# Mutating a minibinder against Holliday junction resolvase RecU

The target is the bacterial Holliday junction resolvase RecU.

Target sequence: MVQDVRGKQLEKQIDHLIKWIDSIGYHGHKNHPKRLNDGKYIEGEPFDFEIFTPSYKCCFDTKECKSNRWSLENAKPHQVDYLKKCKNCGLDAFFLVYFFNYKRLVKFDVDLIIECLSNDVSSLGVDDGKEWKEIYDIKNKGKY

Starting binder sequence: MLKVTAEEFINMSEEELRETMREIYASAVREAREDGILGDDDEEISEEEYQENLEMYLQILRIFQEIVAEDAEARRAAR

The predicted pose of the binder on its target:
């Protein structure tokens, strides 16, 4: 009951954020996986983005992580397949995972995810990814 | 909802982004109430949860600022 109301409220906030981003001239769309038809919005899968500018083209899914490590079971096969198709078309393609415990947004390239899954890696931490190149975090400020 | 040009967006301070996100949140809550998703007696998310989510959204918005800024620079260099 409470979870359903919270999830629907957050979904509306994301819808409005995406509309605002579109009004600036850059495209995003909310990812509505079938899970919504299962009756609940779940943490970690709020939306994905496709951004196309003359200088940079990318496609990514956002994830929320409330643990110290992001479990790769949350890299759903259909998301990985879609991102790999984007990568094959020349787009930068990745997961953006927000680690609440560290207040850090970490980029995990789709090819890294595929390699990890092939090697039976079950989770990734903040130090296993790259900061998105246009955003510095405190640990890597001044090293890049 | 606030309409800005790409150049205005690039130059928005963190304080301006926080104000914009609060306006977006308020608009979303208003729509949720109008649509019957959030009833009159239903509580909004806590301020703590709002601030946690806000920090994530701000980092995402800073990514967009950088992309838009790089795009503007690339167009200028191509002239």
């Amino acid at each position: 009951m409470v979870q359903d109301v919270r999830g629907k409220q957050l979904e509306k906030q994301i819808d409005h954020l995406i509309k605002w981003i579109d009004s600036i001239g850059y495209h995003g769309h909310k990812n509505h996986p079938k899970r919504l038809n299962d009756g609940k919005y779940i943490e970690g899968e709020p939306f994905d983005f496709e951004i196309f500018t003359p200088s940079y083209k990318c496609c990514f899914d956002t994830k929320e992580c409330k643990s110290n490590r992001w479990s790769l079971e949350n890299a759903k096969p259909h998301q990985v397949d879609y991102l790999k198709k984007c990568k094959n078309c020349g787009l930068d393609a990745f997961f953006l995972v927000y680690f609440f415990n560290y207040k850090r947004l970490v980029k995990f390239d789709v090819d890294l995810i595929i390699e990890c899954l092939s090697n039976d890696v079950s989770s990734l931490g903040v130090d296993d990814g790259k900061e998105w190149k246009e955003i510095y975090d405190i640990k890597n400020k001044g090293k890049y | 909802m606030l309409k800005v040009t790409a150049e205005e967006f690039i130059n928005m301070s963190e304080e301006e982004l926080r104000e914009t996100m609060r306006e977006i949140y308020a608009s979303a809550v208003r729509e949720a109430r109008e649509d019957g998703i959030l009833g009159d007696d239903d509580e909004e998310i806590s301020e703590e949860e709002y601030q946690e989510n806000l920090e994530m959204y701000l980092q995402i918005l800073r990514i967009f600022q950088e992309i838009v800024a790089e795009d503007a620079e690339a167009r200028r260099a191509a002239r």

Every structure and outcome here reflects how a prediction model sees the interface, and none comes from an experiment.

## Round 1: Q to W at position 59

Mutating Q to W at binder position 59 is predicted to destabilize the complex. In the parent, this helix 3 glutamine hydrogen-bonds to the backbone of target K103 and L105. Tryptophan is bulkier and lacks the amide, which may explain why the mutant cannot be placed reliably. The parent stays.

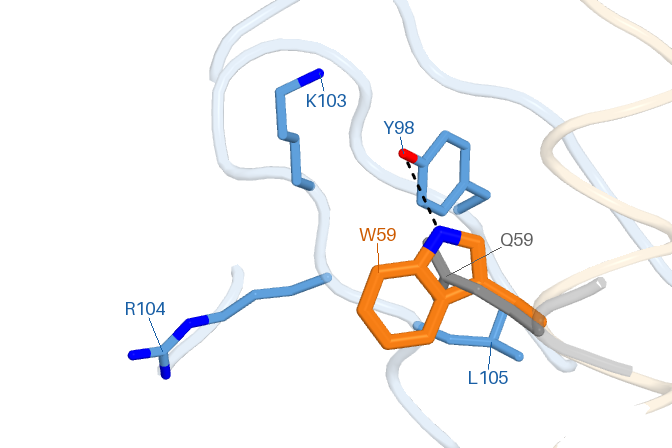
Q to W at position 59, with the old side chain in gray, the new one in orange and target Y98, K103, R104 and L105 in blue. Dashes in these pictures mark polar contacts in a single prediction; the text counts only contacts that most of the models share.

## Round 2: Q to F at position 59, I to V at 63, V to T at 68

Predicted affinity falls with these mutations, and they are dropped. Phenylalanine cannot make binder Q59's hydrogen bonds, valine offers target L96 and W132 less surface, and threonine puts a hydroxyl where valine met target Y26. The new binding mode is uncertain, and any of them could contribute.

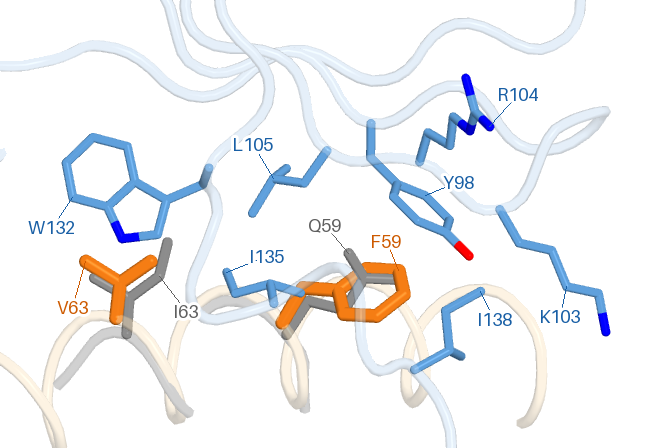
Q to F at position 59 and I to V at 63, near target K103, L105 and W132.

## Round 3: Y to L at position 50, I to A at 60, I to M at 67

This set is predicted to destabilize the complex severely and is discarded. Binder Y50 only grazes target Q13, but I60 rests on target F47, and I67 sits among target I51, Y56 and W132. Disturbed hydrophobic packing is a plausible cause, though there is no dependable mutant structure to check.

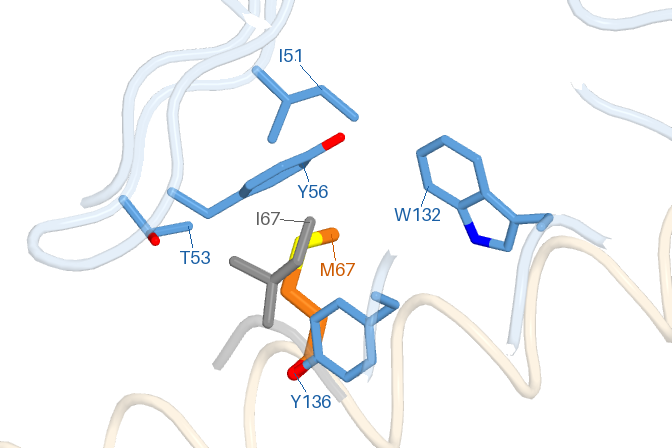
I to M at position 67, among target I51, Y56 and W132.

## Round 4: E to F at position 43, F to Y at 64, E to D at 66

Predicted affinity falls, so the parent is kept. Binder loop position 43 brushes target Q9 either way, while D66 loses a faint contact with target W132. Binder Y64 retains target I21 and I51 but loses F49, perhaps because a hydroxyl suits this nonpolar patch poorly.

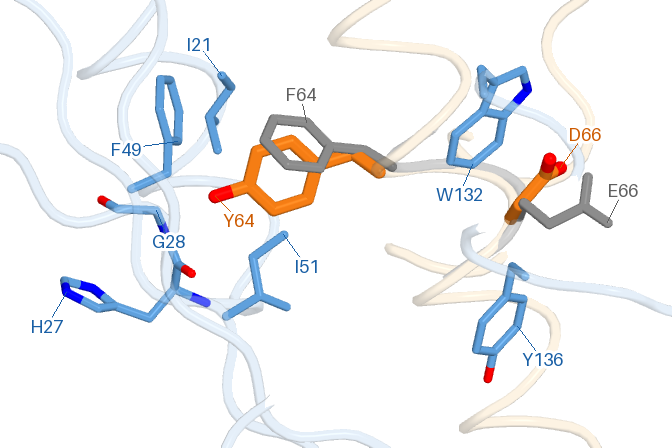
F to Y at position 64 and E to D at 66, near target I21, F49, I51 and W132.

## Round 5: L to M at position 61, R to Y at 62, I to V at 67

Together these mutations are predicted to destabilize the complex, and none is retained. In the parent, L61 lies against target W20 and R62 has no regular partner. Shortening binder I67 could loosen its fit with target I51, Y56 and W132, but the mutant's placement is too uncertain to tell.

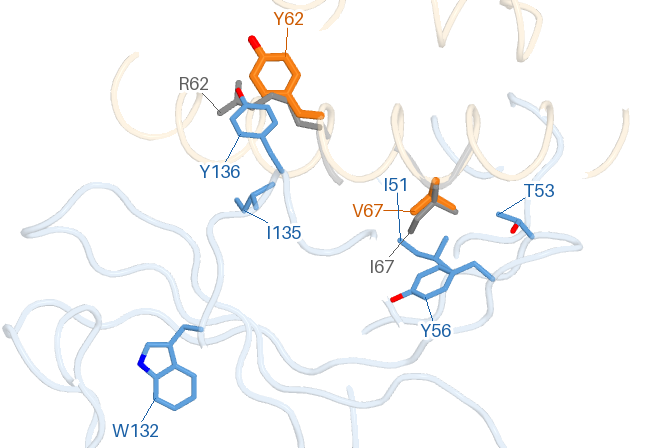
I to V at position 67 and R to Y at 62, near target I51, Y56 and W132.

## Round 6: F to H at position 64

With histidine at binder position 64, predicted affinity falls. The parent's phenylalanine nestles against target I21, F49 and I51, whereas the mutant has no well-defined binding mode. A smaller, more polar ring probably matches these hydrophobic neighbors less well. F64 stays.

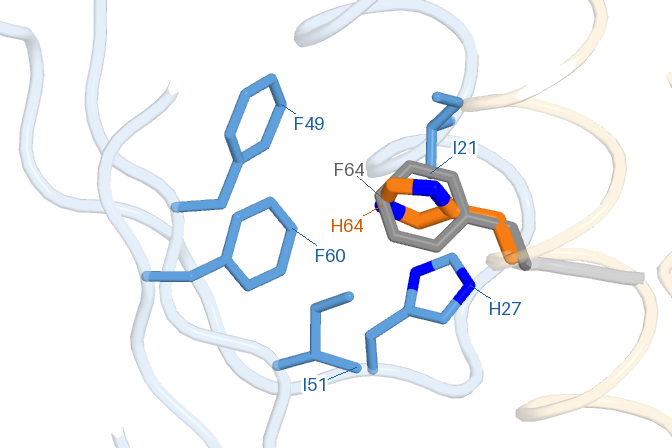
F to H at position 64, beside target I21, F49 and I51.

## Round 7: E to I at position 31, Y to H at 57, L to K at 61

This combination is predicted to destabilize the complex and is set aside. Isoleucine cannot reproduce binder E31's salt bridge to target K12 or its hydrogen bond to target H16. The other mutations alter side chains lying against target Q13, L17 and W20. Without a trustworthy pose, the cause remains open.

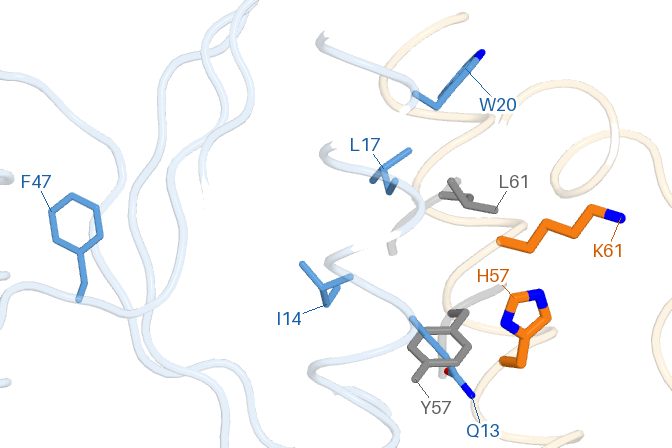
Y to H at position 57 and L to K at 61, near target Q13, L17 and W20.

## Round 8: L to E at position 61

Glutamate at binder position 61 is predicted to stabilize the complex greatly. Where leucine touched target W20, glutamate lies against target L17, and the binder shifts. In its N-terminal loop, L2 moves its backbone hydrogen bond from target W20 to H16 and now packs against W20. Binder V4 leaves target I24 and gains a backbone hydrogen bond to W20.

E61 forms no salt bridge, so the benefit may come from this rearrangement more than from its own contact. The mutant becomes the parent.

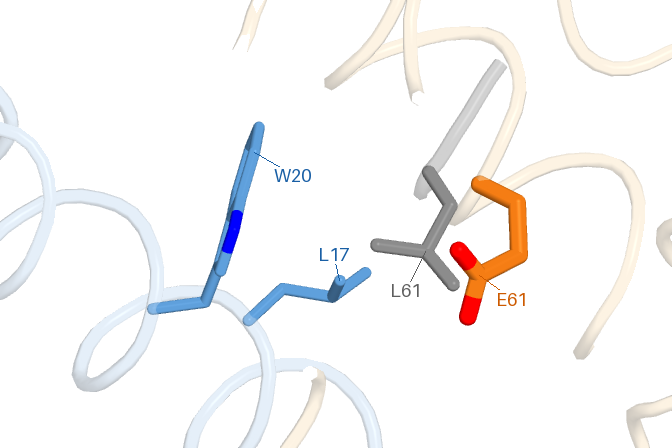
L to E at position 61, beside target L17 and W20.

## Round 9: Y to E at position 50

Predicted affinity falls when binder Y50 becomes glutamate. Neither side chain consistently reaches the target, so direct contacts do not explain the result. The binder does move, with helix 2 giving up some packing on target K12 while other contacts form. Y50 is kept.

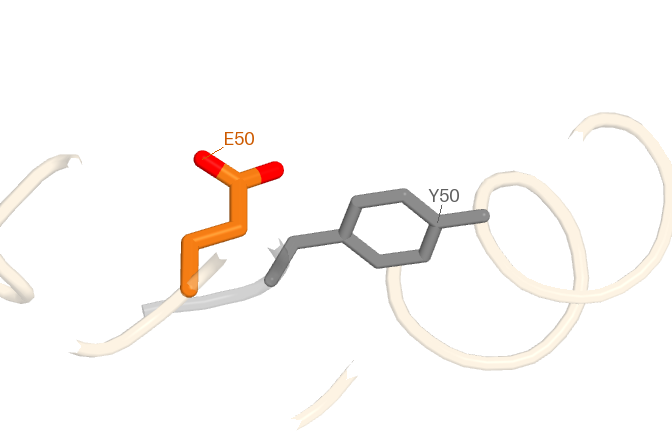
Y to E at position 50, with no target residue near enough to draw.

## Round 10: N to R at position 11, E to R at 66, A to R at 74

Predicted affinity rises with these arginines, and all pass into the new parent. Binder R74 reaches target P54, where alanine only skimmed target S55, and binder S27 gains a hydrogen bond to target H16. R66 leans on target K133 as glutamate did, while R11 in helix 1 has no lasting partner. The longer reach at 74 may help, but no mutation is tested alone.

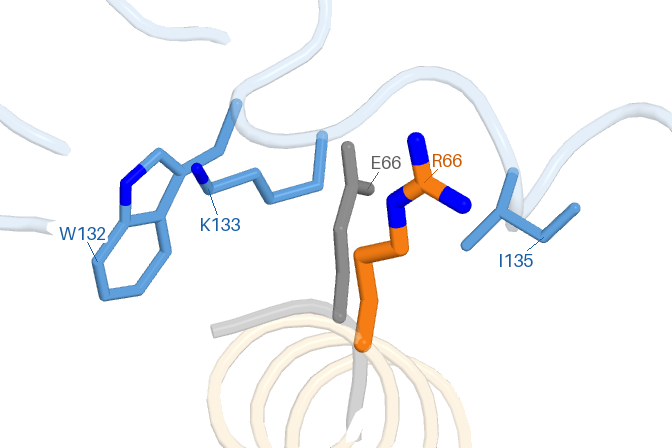
E to R at position 66, near target W132, K133 and I135.

## Round 11: D to L at position 35

Leucine at this helix 2 position is predicted to destabilize the complex. Binder D35 forms a salt bridge with target K19, although it also sits near the negative charge of target D15. Leucine engages neither, and binder S27 and A28 lose contact with target H16. The salt bridge seems worth the nearby repulsion, and D35 stays.

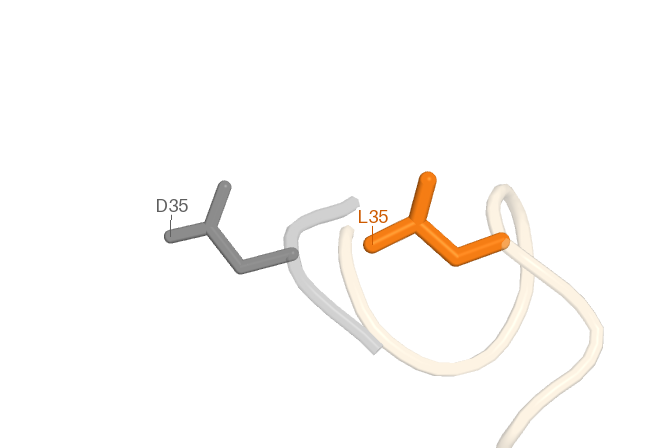
D to L at position 35, with the old binder overlaid on the new pose and no target residue close enough to draw.

## Round 12: E to N at position 31, I to Y at 37, R to D at 66

Predicted affinity falls steeply, leaving the parent in place. Binder E31 lies against target H16 and K19, and the loop residue I37 against target E11, D15 and K30; neither replacement holds a contact. Position 66 trades target K133 for Y136. The lost packing plausibly matters, though the effects cannot be separated.

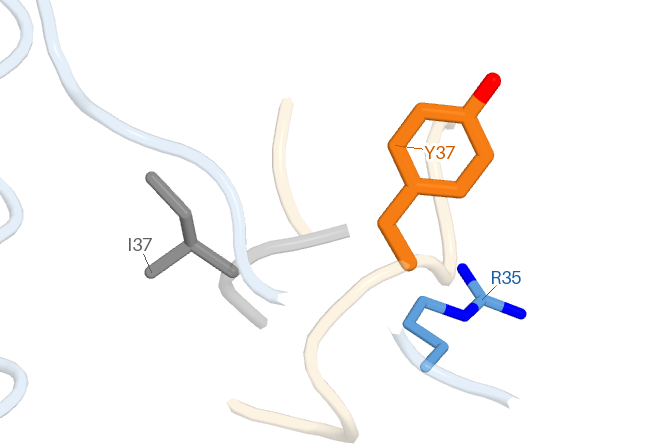
I to Y at position 37 near target R35, with the old binder overlaid on the new pose.

## Round 13: D to Y at position 71

Tyrosine at binder position 71 is predicted to destabilize the complex strongly. Aspartate hydrogen-bonds to target Y26 and S55 and touches P54. Tyrosine packs against target I24 and Y26 without those bonds, and the binder shifts, losing hydrogen bonds to target H16 and W20 too. The site appears to prefer a small polar group. D71 remains.

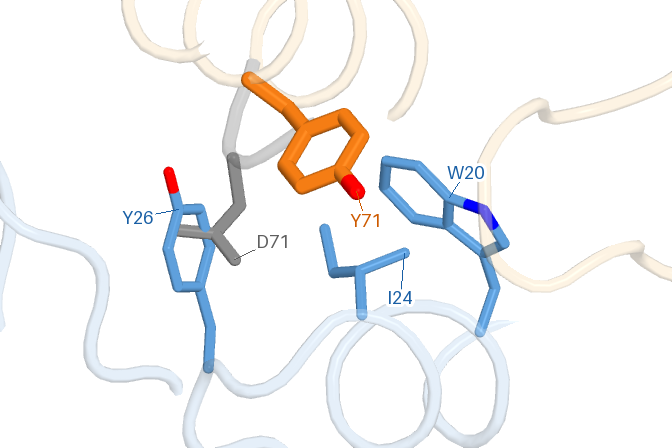
D to Y at position 71 near target W20, I24 and Y26, with the old binder overlaid on the new pose.

## Round 14: D to L at position 35, I to V at 45, E to L at 61

A large fall in predicted affinity rules out this set. Binder position 35 loses its salt bridge to target K19, loop position 45 moves from target Q9 to R6, and position 61 still meets target L17 in a shifted pose. Leucine at 35 is unfavorable alone in round 11, but the larger loss here suggests a further cost from one or both other mutations.

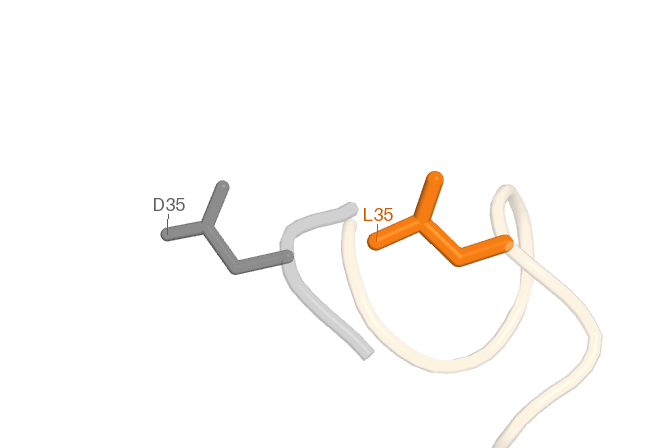
D to L at position 35, with the old binder superimposed on the new pose and no target residue within drawing range.

## Round 15: L to S at position 2, I to V at 37, E to Q at 52

These mutations are predicted to destabilize the complex substantially and are dropped. Binder S2 loses leucine's hold on target H16 and scarcely reaches W20. V37 exchanges target E11, D15 and K30 for D4, and neutral Q52 gives up a salt bridge to target K66. Each loss could play a part.

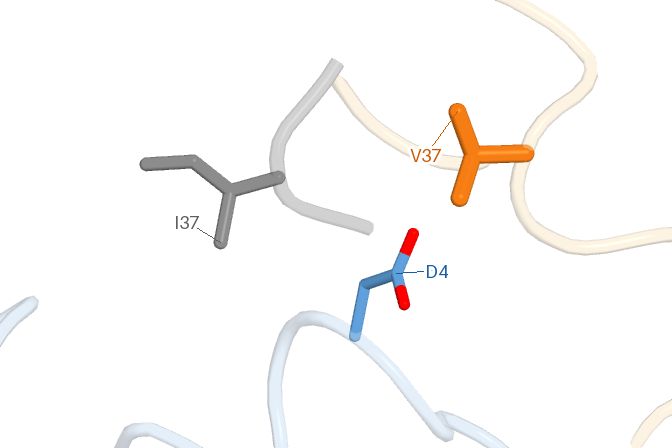
I to V at position 37 near target D4, with the old binder superimposed on the new pose.

## Round 16: E to D at position 31, Y to F at 57, D to S at 71

Predicted affinity is essentially unchanged, so the parent stays. Binder D31 keeps target K19 but loses H16, and F57 packs against target Q9 and Q13 without tyrosine's hydrogen bond. S71 hydrogen-bonds to target T53 and S55 while still touching Y26 and P54, consistent with a small polar residue sufficing there.

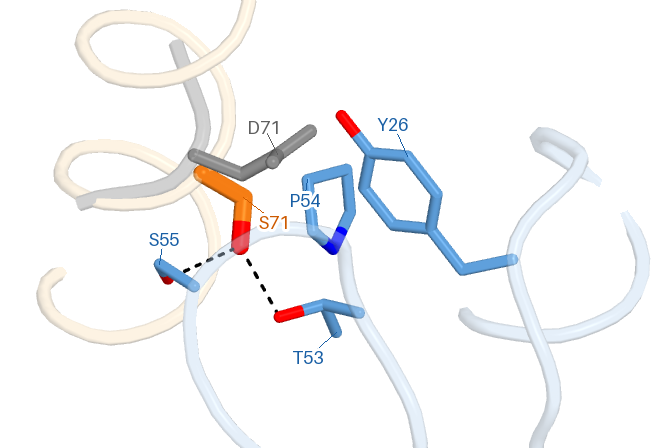
D to S at position 71, among target Y26, T53, P54 and S55.

## Round 17: E to N at position 14, Q to M at 59, E to D at 70

Here predicted affinity falls sharply, and the parent is retained. Binder position 14 has no stable target contact either way. M59 cannot make glutamine's hydrogen bonds to the backbone of target K103 and L105, and the shorter D70 loses a salt bridge to target K133. Either loss could underlie the accompanying shift in pose.

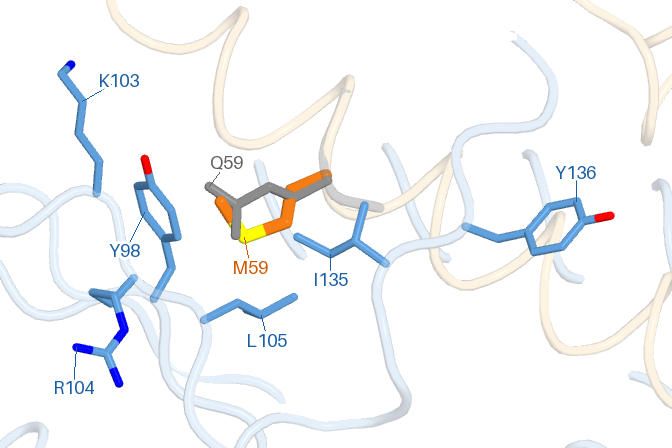
Q to M at position 59, near target Y98, K103 and L105.

## Round 18: E to L at position 61

Restoring leucine at binder position 61 is predicted to destabilize the complex greatly, so E61 stays. Leucine touches target W20 as well as L17, yet the binder moves, and its L2 and S27 lose their hydrogen bonds to target H16. This mirrors round 8 and suggests that position 61 influences how the whole binder sits.

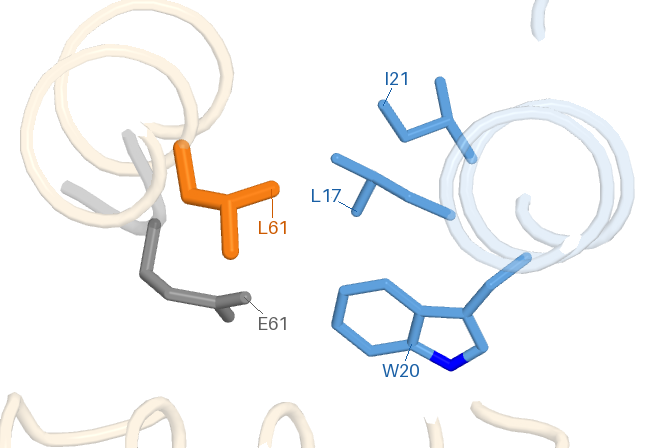
E to L at position 61, beside target L17, W20 and I21.

## The final design

The best design comes from round 10, with predicted affinity far above that of the start. It carries L to E at position 61, N to R at 11, E to R at 66 and A to R at 74.

Final binder sequence: MLKVTAEEFIRMSEEELRETMREIYASAVREAREDGILGDDDEEISEEEYQENLEMYLQIERIFQRIVAEDAERRRAAR

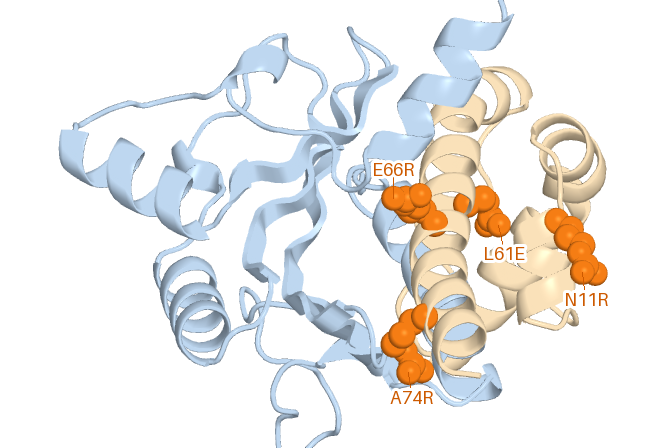
The final complex, with the target in pale blue, the binder in pale orange and side chains that differ from the start as orange spheres.

## What RecU wants from a binder

The predictions favor a hydrophobic face on binder helix 3, where M56, I60, I63, F64 and I67 cover target residues including L10, I21, I51 and W132. Polar residues flank it: glutamine at 59 bonds to the target backbone, and a small hydrogen-bonding residue at 71 fits beside target Y26 and S55. Glutamate is strongly favored over leucine at 61, apparently through its effect on the pose. The added arginines are favored as a group.

Elsewhere, the favored design holds target H16 and W20 through binder L2, V4 and S27, and pairs an acidic residue at 35 with target K19. Binder E52 and E70 also pair with target lysines, though their individual value is untested.

The predictions argue against bulky aromatics at 59 or 71, a more polar ring at 64 and, less certainly, trimming the hydrophobic face. They also caution against judging a mutation by local packing alone, since a side chain can gain a contact while the binder loses hydrogen bonds elsewhere.